The starting design is an antibody Fv, with a heavy chain (HC) and a light chain (LC), directed at aspartyl/glutamyl-tRNA(Asn/Gln) amidotransferase subunit B from ecological metagenomes, possibly a single domain of it.

Target: MWSTGKDAEAIVKEKGMVQISDASEITGIIDKVIADNPQSVADFKAGKEKAIGFLVGQIMKQTKGRANPEMVNKLLRERL

Starting design: VH: EVQLVESGGGLVQPGGSLRLSCAASGFTISSYWMHWVRQAPGKGLEWVARIDPEVGRKNYADSVKGRFTISADTSKNTAYLQMNSLRAEDTAVYYCARPIDSGPLQPLAYWGQGTLVTVSS VL: DIQMTQSPSSLSASVGDRVTITCRASQDVIIFLAWYQQKPGKAPKLLIYSADNLQSGVPSRFSGSGSGTDFTLTISSLQPEDFATYYCQQVFSNTYTFGQGTKVEIK

Here is the predicted structure of the unmutated complex.
Amino acid sequence: MWSTGKDAEAIVKEKGMVQISDASEITGIIDKVIADNPQSVADFKAGKEKAIGFLVGQIMKQTKGRANPEMVNKLLRERL
Amino acid sequence: EVQLVESGGGLVQPGGSLRLSCAASGFTISSYWMHWVRQAPGKGLEWVARIDPEVGRKNYADSVKGRFTISADTSKNTAYLQMNSLRAEDTAVYYCARPIDSGPLQPLAYWGQGTLVTVSS
Amino acid sequence: DIQMTQSPSSLSASVGDRVTITCRASQDVIIFLAWYQQKPGKAPKLLIYSADNLQSGVPSRFSGSGSGTDFTLTISSLQPEDFATYYCQQVFSNTYTFGQGTKVEIK
Repeated sequence: MWSTGKDAEAIVKEKGMVQISDASEITGIIDKVIADNPQSVADFKAGKEKAIGFLVGQIMKQTKGRANPEMVNKLLRERL
Repeated sequence: EVQLVESGGGLVQPGGSLRLSCAASGFTISSYWMHWVRQAPGKGLEWVARIDPEVGRKNYADSVKGRFTISADTSKNTAYLQMNSLRAEDTAVYYCARPIDSGPLQPLAYWGQGTLVTVSS
Repeated sequence: DIQMTQSPSSLSASVGDRVTITCRASQDVIIFLAWYQQKPGKAPKLLIYSADNLQSGVPSRFSGSGSGTDFTLTISSLQPEDFATYYCQQVFSNTYTFGQGTKVEIK
């Protein structure tokens, strides 16, 4: 990949500023977080509502805040 | 020890500009969303803006959108708030704050002592 | 923006009283709710995060509860150092918002 005069740090910052609105990209991250946090998933399915807050927090952290939190919550609940 | 030291407050006329600085120590600001919160005399807390210095993503309260710009210089471990088109209602103590943990959606555990901005003719 | 409404705006209480402050969000914030204490001339101090988790160094007489839109801060036995203003804050959306504050005064 040829950079047009931008260094690697500038390229990373540009990518990190782009908001994720594509549901398929968000669901990919959601699936990874679900797979990586089996105890929290089990807790949520057992009725511990607070576990969804932890999972939402992990998804938002992994997207570096690029995802809409309401969309993340909606899609996460649909996939659990 | 985490410390945040704000500076740059002062007296400014309506329509003027001012730049606040938040010098951080005890942690690397690139790891945390950095926030500004203000409090007008005798009033409640108002969240102003945040920045993720690693990637430059920013969010603003509606009351300051278009007039204020948050920024960060990771090489100086410092966050900034550029305030333009200042109005009397921007008069407040401005606090810099850091979240309890990395990532978004975190409450503000560390606060500076604030810097006073007075907008008056 | 998500609006945060605290009740009451102020209250008077005696040392030893049980104090309850409520906070209502205009939309679902799950558990992304914090409580702060502020004394005159000082920066706010985080008391409770994630609705019911006690921040390190905060006395156990403070507790939080709730989820979704309705949240409560409770001080089980008010102490002289607890006379202050208390704020809730949602940290769910990309734009944080505070409640208007509740001033707890000596009776």

All structures and binding verdicts here come from computation, not measurement. Numbering runs sequentially along each chain, without an antibody scheme.

HC Arg57 hydrogen-bonds to target Gln19 and the backbone of Met17 and Gly65, while HC Pro104 and Leu105 rest on target Met60. LC Phe32 covers target Gly53 and Val56, and LC Phe92 lies against target Pro69 and Glu70. Salt bridges join HC Glu54 to target Lys64 and LC Asp52 to target Lys50. Each design below mutates the best so far, called the incumbent.

## Design 1

Problem: What follows from HC p.Arg57Asn, HC p.Pro104Thr and LC p.Phe32Thr together?

Solution: The design is predicted to bind far worse and is dropped. No reliable pose emerges, so contacts cannot be compared. All the replaced side chains touched the target, and the blame cannot be divided.

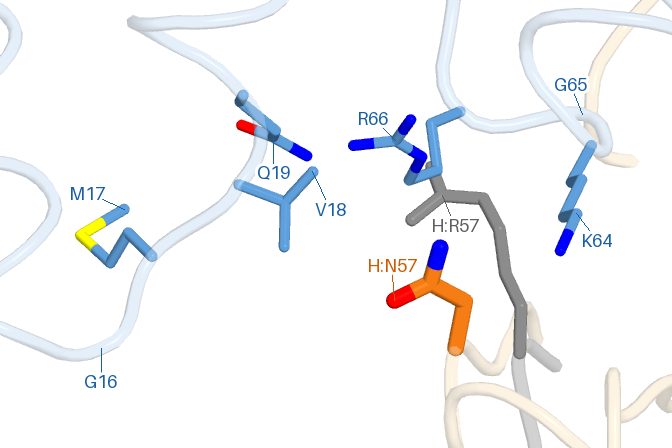
HC p.Arg57Asn, old side chain gray and new orange, with target residues including Met17, Gln19 and Arg66 in blue. Dashes in these pictures mark polar contacts in a single prediction; only those that persist from model to model count as bonds in the text.

## Design 2

Problem: How does the Fv respond to HC p.Ser31Asp, HC p.Gln106Gly and LC p.Thr95His?

Solution: It scores below the incumbent, which stays. None of these positions holds the target steadily, before or after. Yet HC Val55 leaves target Gly16, and HC Arg57 loses its bonds to the target backbone, suggesting an indirect effect on loop positioning.

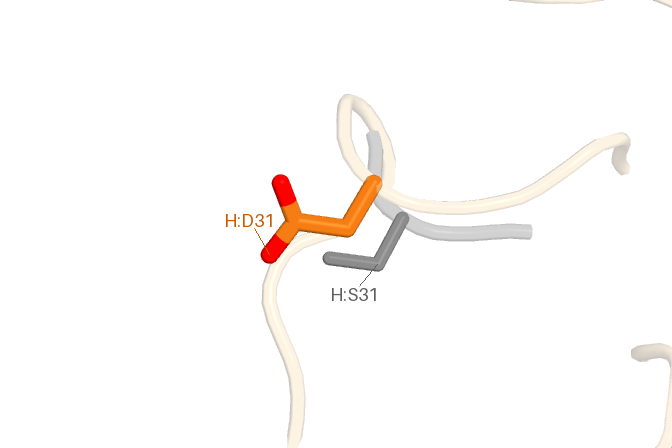
HC p.Ser31Asp, with no target residue near enough to draw.

## Design 3

Problem: What do HC p.Gly103Glu and p.Leu105Gln in CDR-H3 do alongside LC p.Asn94Phe in CDR-L3?

Solution: They are predicted to improve binding, and all are carried forward. HC Glu103 forms a salt bridge with target Lys61, which glycine only grazed, and HC Gln105 keeps leucine's contact with target Met60. LC Phe94 spreads over target Gln19, Ala67, Asn68 and Pro69, where asparagine made little contact. Charge pairing and added packing could both help, but neither is tested alone.

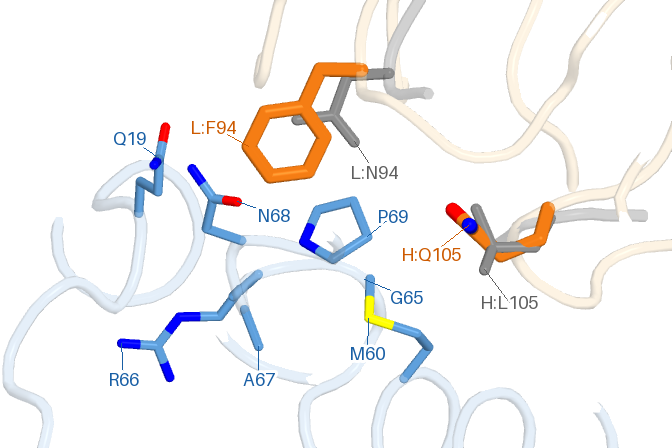
LC p.Asn94Phe and HC p.Leu105Gln with target Gln19, Met60 and Gly65 through Pro69.

## Design 4

Problem: What is the effect of LC p.Phe32Ile in CDR-L1?

Solution: This mutation is expected to reduce affinity, so phenylalanine stays. Its ring lies on target Gly53 and Val56, whereas isoleucine finds no lasting contact. Glycine leaves a helix surface exposed, which a broad ring probably covers better than a shorter, branched side chain.

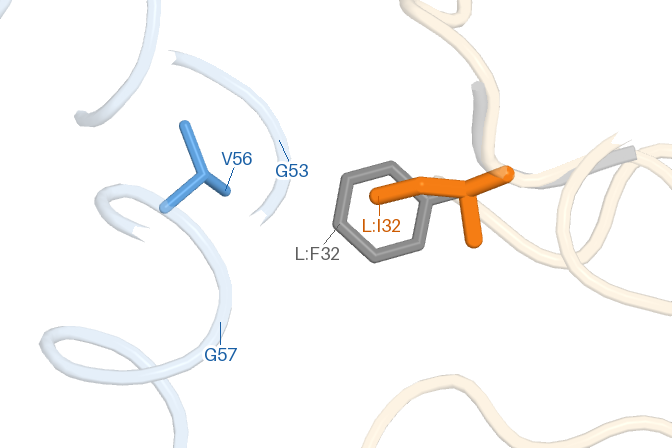
LC p.Phe32Ile with target Gly53, Val56 and Gly57.

## Design 5

Problem: Does HC p.Val55Phe in CDR-H2 change anything?

Solution: Predicted binding is about the same, and valine is retained. The ring adds target Lys13 and Met17 to the existing contact with Gly16. There is evidently room for bulk, but touching more of the target need not bring a gain.

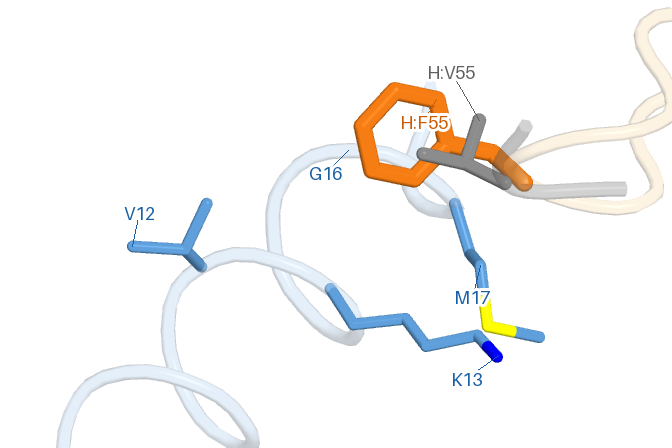
HC p.Val55Phe with target Val12, Lys13, Gly16 and Met17.

## Design 6

Problem: How do LC p.Phe32Asn, p.Asp52Pro and p.Phe92Trp fare together?

Solution: They underperform badly in silico and are discarded. LC Asn32 gives up the packing on target Gly53 and Val56, and LC Pro52 cannot keep the salt bridge to target Lys50. LC Trp92 gains target Val56 and Asn73, but LC Ile30 loses those same residues, as though displaced.

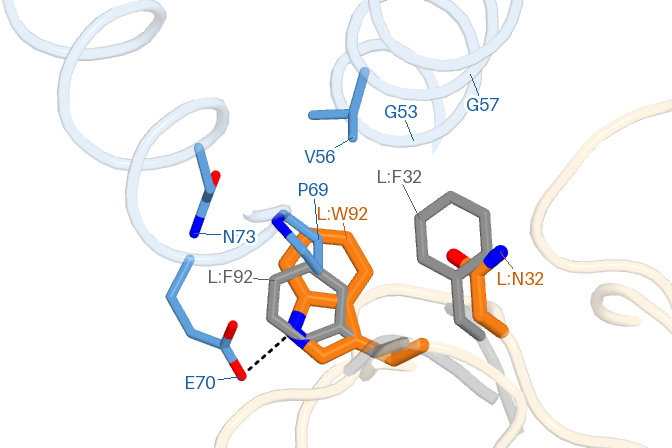
LC p.Phe92Trp and p.Phe32Asn with target Gly53, Val56, Pro69, Glu70 and Asn73.

## Design 7

Problem: What comes of HC p.Gly56Arg with LC p.Asp52Ser, p.Phe92Trp and p.Ser93Gly?

Solution: The combination scores far below the incumbent and is set aside. LC Ser52 trades the salt bridge with target Lys50 for a hydrogen bond. LC Trp92 reaches target Asn73, and LC Ile30 again loses target Val56. HC Arg56 finds no steady partner, while LC Gly93, like serine, only brushes target Pro69.

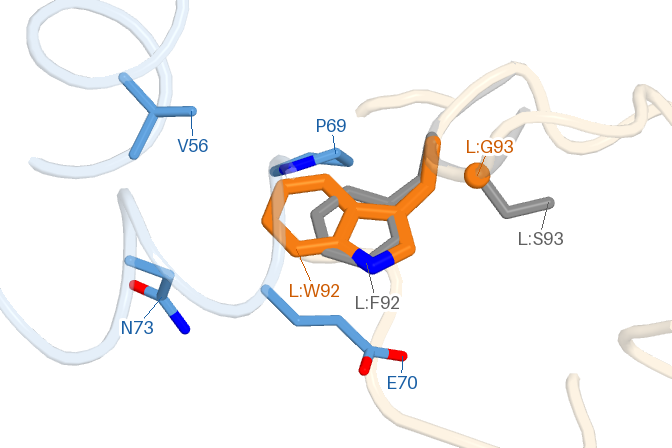
LC p.Phe92Trp and p.Ser93Gly near target Val56, Pro69, Glu70 and Asn73, with the old binder laid onto the new pose.

## Design 8

Problem: What does LC p.Ser93Ala do in CDR-L3?

Solution: It scores level with the incumbent and is not adopted. Both side chains merely skim target Pro69, so the serine hydroxyl seems to contribute little.

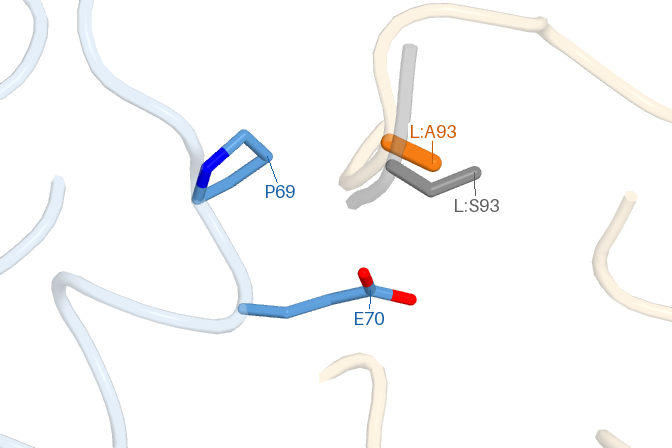
LC p.Ser93Ala with target Pro69 and Glu70.

## Design 9

Problem: How does HC p.Arg57Tyr in CDR-H2 compare?

Solution: It outperforms the incumbent in silico and replaces it. By this stage the arginine's only steady contact is packing on target Gln19. Tyrosine lies across target Met17, Val18, Gln19 and Arg66, and LC Phe94 also gains Arg66. A neutral ring plausibly suits this loop, offering a broad face without placing positive charge beside the target's arginine.

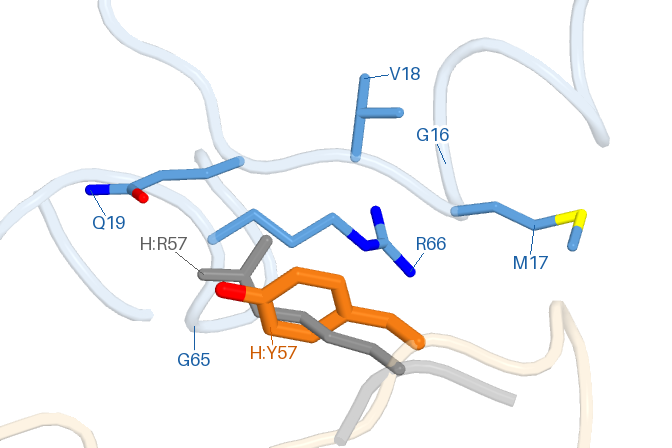
HC p.Arg57Tyr with target Gly16 through Gln19, Gly65 and Arg66.

## Design 10

Problem: What happens with HC p.Glu54Asp in CDR-H2?

Solution: Expected affinity is essentially unchanged, so glutamate remains. Its initial salt bridge is already absent in the incumbent, where it only grazes target Lys13. The shorter aspartate has no steady contact, but there was little to lose.

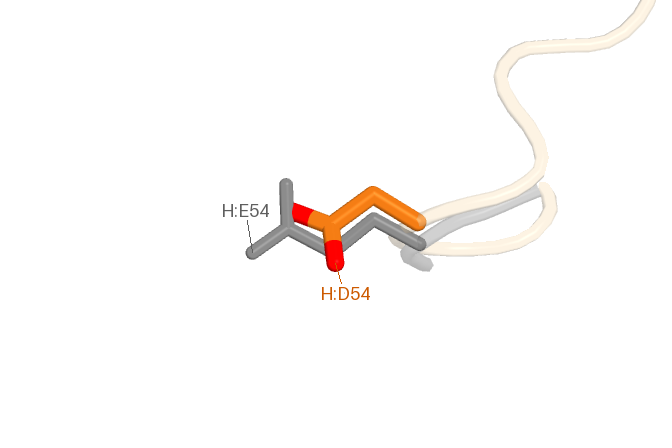
HC p.Glu54Asp, with no target residue within drawing range.

## Design 11

Problem: Where do HC p.Arg50Asp and p.Tyr57Gln with LC p.Phe32Thr and p.Phe92Tyr lead?

Solution: They are predicted to impair binding severely, and the incumbent stands. HC Gln57 retains only a trace of tyrosine's contacts, LC Thr32 loses target Gly53 and Val56, and HC Asp50 loses a faint touch on target Gly65. LC Tyr92 adds hydrogen bonds to target Asn73 and the Pro69 backbone, apparently too little to compensate.

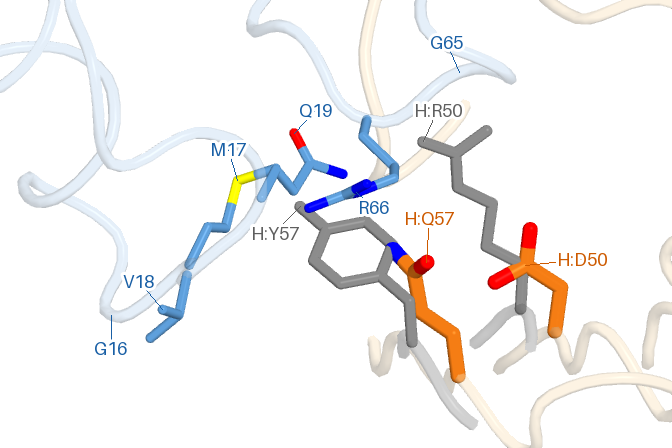
HC p.Tyr57Gln and p.Arg50Asp with target Gly16 through Gln19, Gly65 and Arg66.

## Design 12

Problem: What does LC p.Phe92Trp do alone?

Solution: The design is predicted to bind much worse, so phenylalanine is kept. Tryptophan still packs on target Pro69 and Glu70, adds Val56 and Asn73, and hydrogen-bonds to Glu70. However, LC Gln27 loses its bond to target Glu70, and LC Asp28 loses its links to target Asn73 and Arg77. The larger ring may crowd out CDR-L1, which could also contribute to the results of designs 6 and 7.

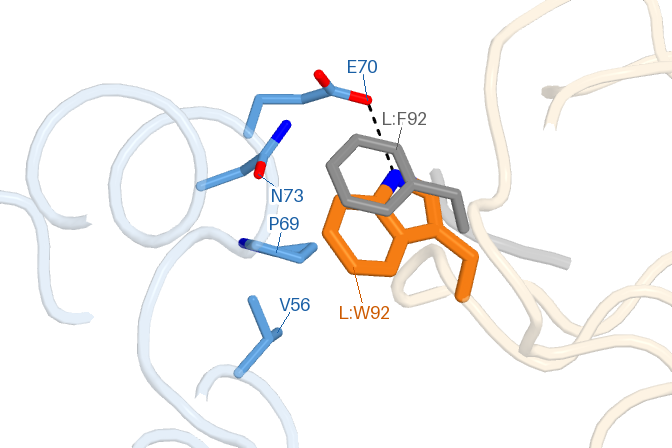
LC p.Phe92Trp with target Val56, Pro69, Glu70 and Asn73.

## Design 13

Problem: What results from HC p.Asp52Asn and p.Val55Ile with LC p.Ile31Val and p.Asn53Asp?

Solution: The set is expected to enhance affinity and becomes the incumbent. LC Asp53 forms a salt bridge with target Lys50 where asparagine had no steady partner, and the LC Ser50 backbone bonds to that lysine too. HC Ile55 extends from target Gly16 to Lys64 and Arg66. These gains seem to outweigh HC Asn52 losing a salt bridge to target Arg66 and LC Val31 loosening on target Gly53, though no mutation is isolated.

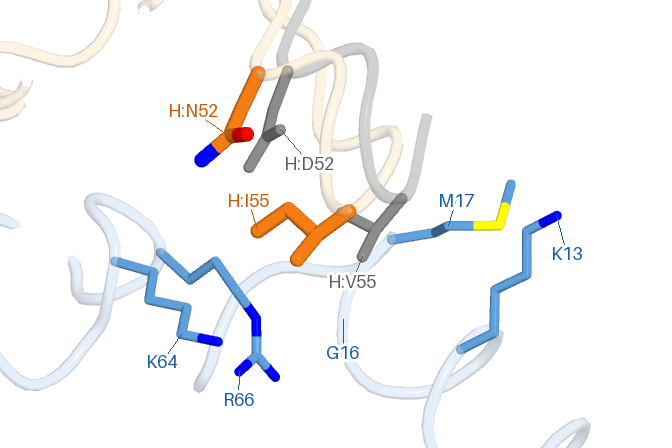
HC p.Val55Ile and p.Asp52Asn with target Lys13, Gly16, Met17, Lys64 and Arg66.

## Design 14

Problem: How do HC p.Tyr57Glu, HC p.Pro104Met and LC p.Phe92Gln perform?

Solution: They score well below the incumbent, by a wide margin, and are rejected. HC Glu57 keeps only target Arg66. HC Met104 exchanges target Lys61 for Lys64, while neighboring HC Gln105 slips off target Met60. LC Gln92 replaces ring packing with a hydrogen bond to the target Pro69 backbone. Lost packing and a more flexible CDR-H3 may both matter.

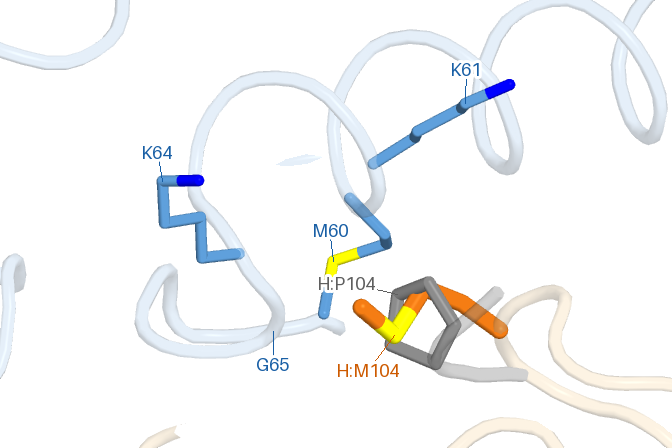
HC p.Pro104Met with target Met60, Lys61, Lys64 and Gly65.

## Design 15

Problem: What about HC p.Ile55Ser and p.Tyr57Val with LC p.Asp53Asn and p.Phe92Ala?

Solution: A large drop in affinity is predicted, leaving the incumbent in place. HC Ser55 and LC Ala92 hardly reach the target, and HC Val57 loses target Val18 and Gln19. LC Asn53 holds target Lys50 by a hydrogen bond instead of a salt bridge. Several contacts thin at once, so no single cause stands out.

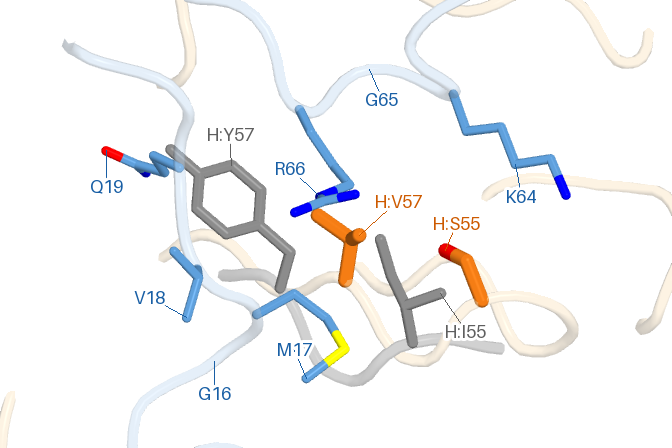
HC p.Tyr57Val and p.Ile55Ser with target Gly16 through Gln19 and Lys64 through Arg66.

## What the target wants

Design 13 is the overall best, carrying the mutations of designs 3 and 9 as well as its own. It has a confidently modelled interface and is predicted to bind far better than the start.

Final design: VH: EVQLVESGGGLVQPGGSLRLSCAASGFTISSYWMHWVRQAPGKGLEWVARINPEIGYKNYADSVKGRFTISADTSKNTAYLQMNSLRAEDTAVYYCARPIDSEPQQPLAYWGQGTLVTVSS VL: DIQMTQSPSSLSASVGDRVTITCRASQDVIVFLAWYQQKPGKAPKLLIYSADDLQSGVPSRFSGSGSGTDFTLTISSLQPEDFATYYCQQVFSFTYTFGQGTKVEIK

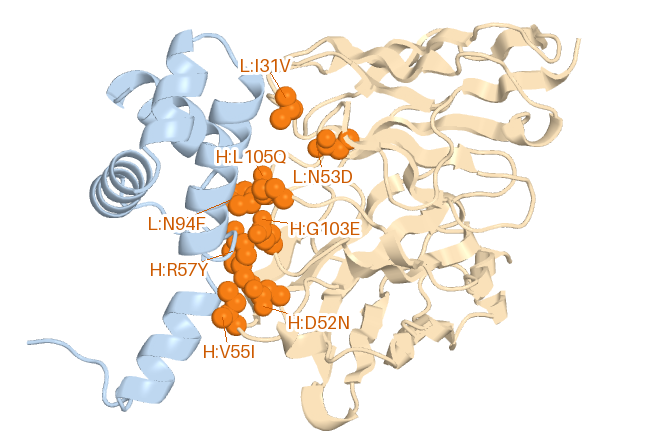
The final complex, target pale blue and binder pale orange, with side chains that differ from the start as orange spheres.

The predictions favor aromatic rings fitted to particular patches. Single mutations support HC Tyr57 across target Met17 to Gln19 and Arg66, LC Phe32 on target Gly53 and Val56, and LC Phe92 on target Pro69 and Glu70.

Combined mutations point, less directly, to LC Phe94 along target Arg66 to Pro69, hydrophobic HC Ile55 by target Gly16, and HC Pro104 on target Met60. They also favor acids facing the target's lysines: HC Glu103 at Lys61, and LC Asp52 and Asp53 at Lys50.

HC position 54 and LC position 93 tolerate the conservative swaps tried. The predictions argue against shrinking the key rings, putting tryptophan at LC position 92, or gaining contacts at the expense of a neighboring loop.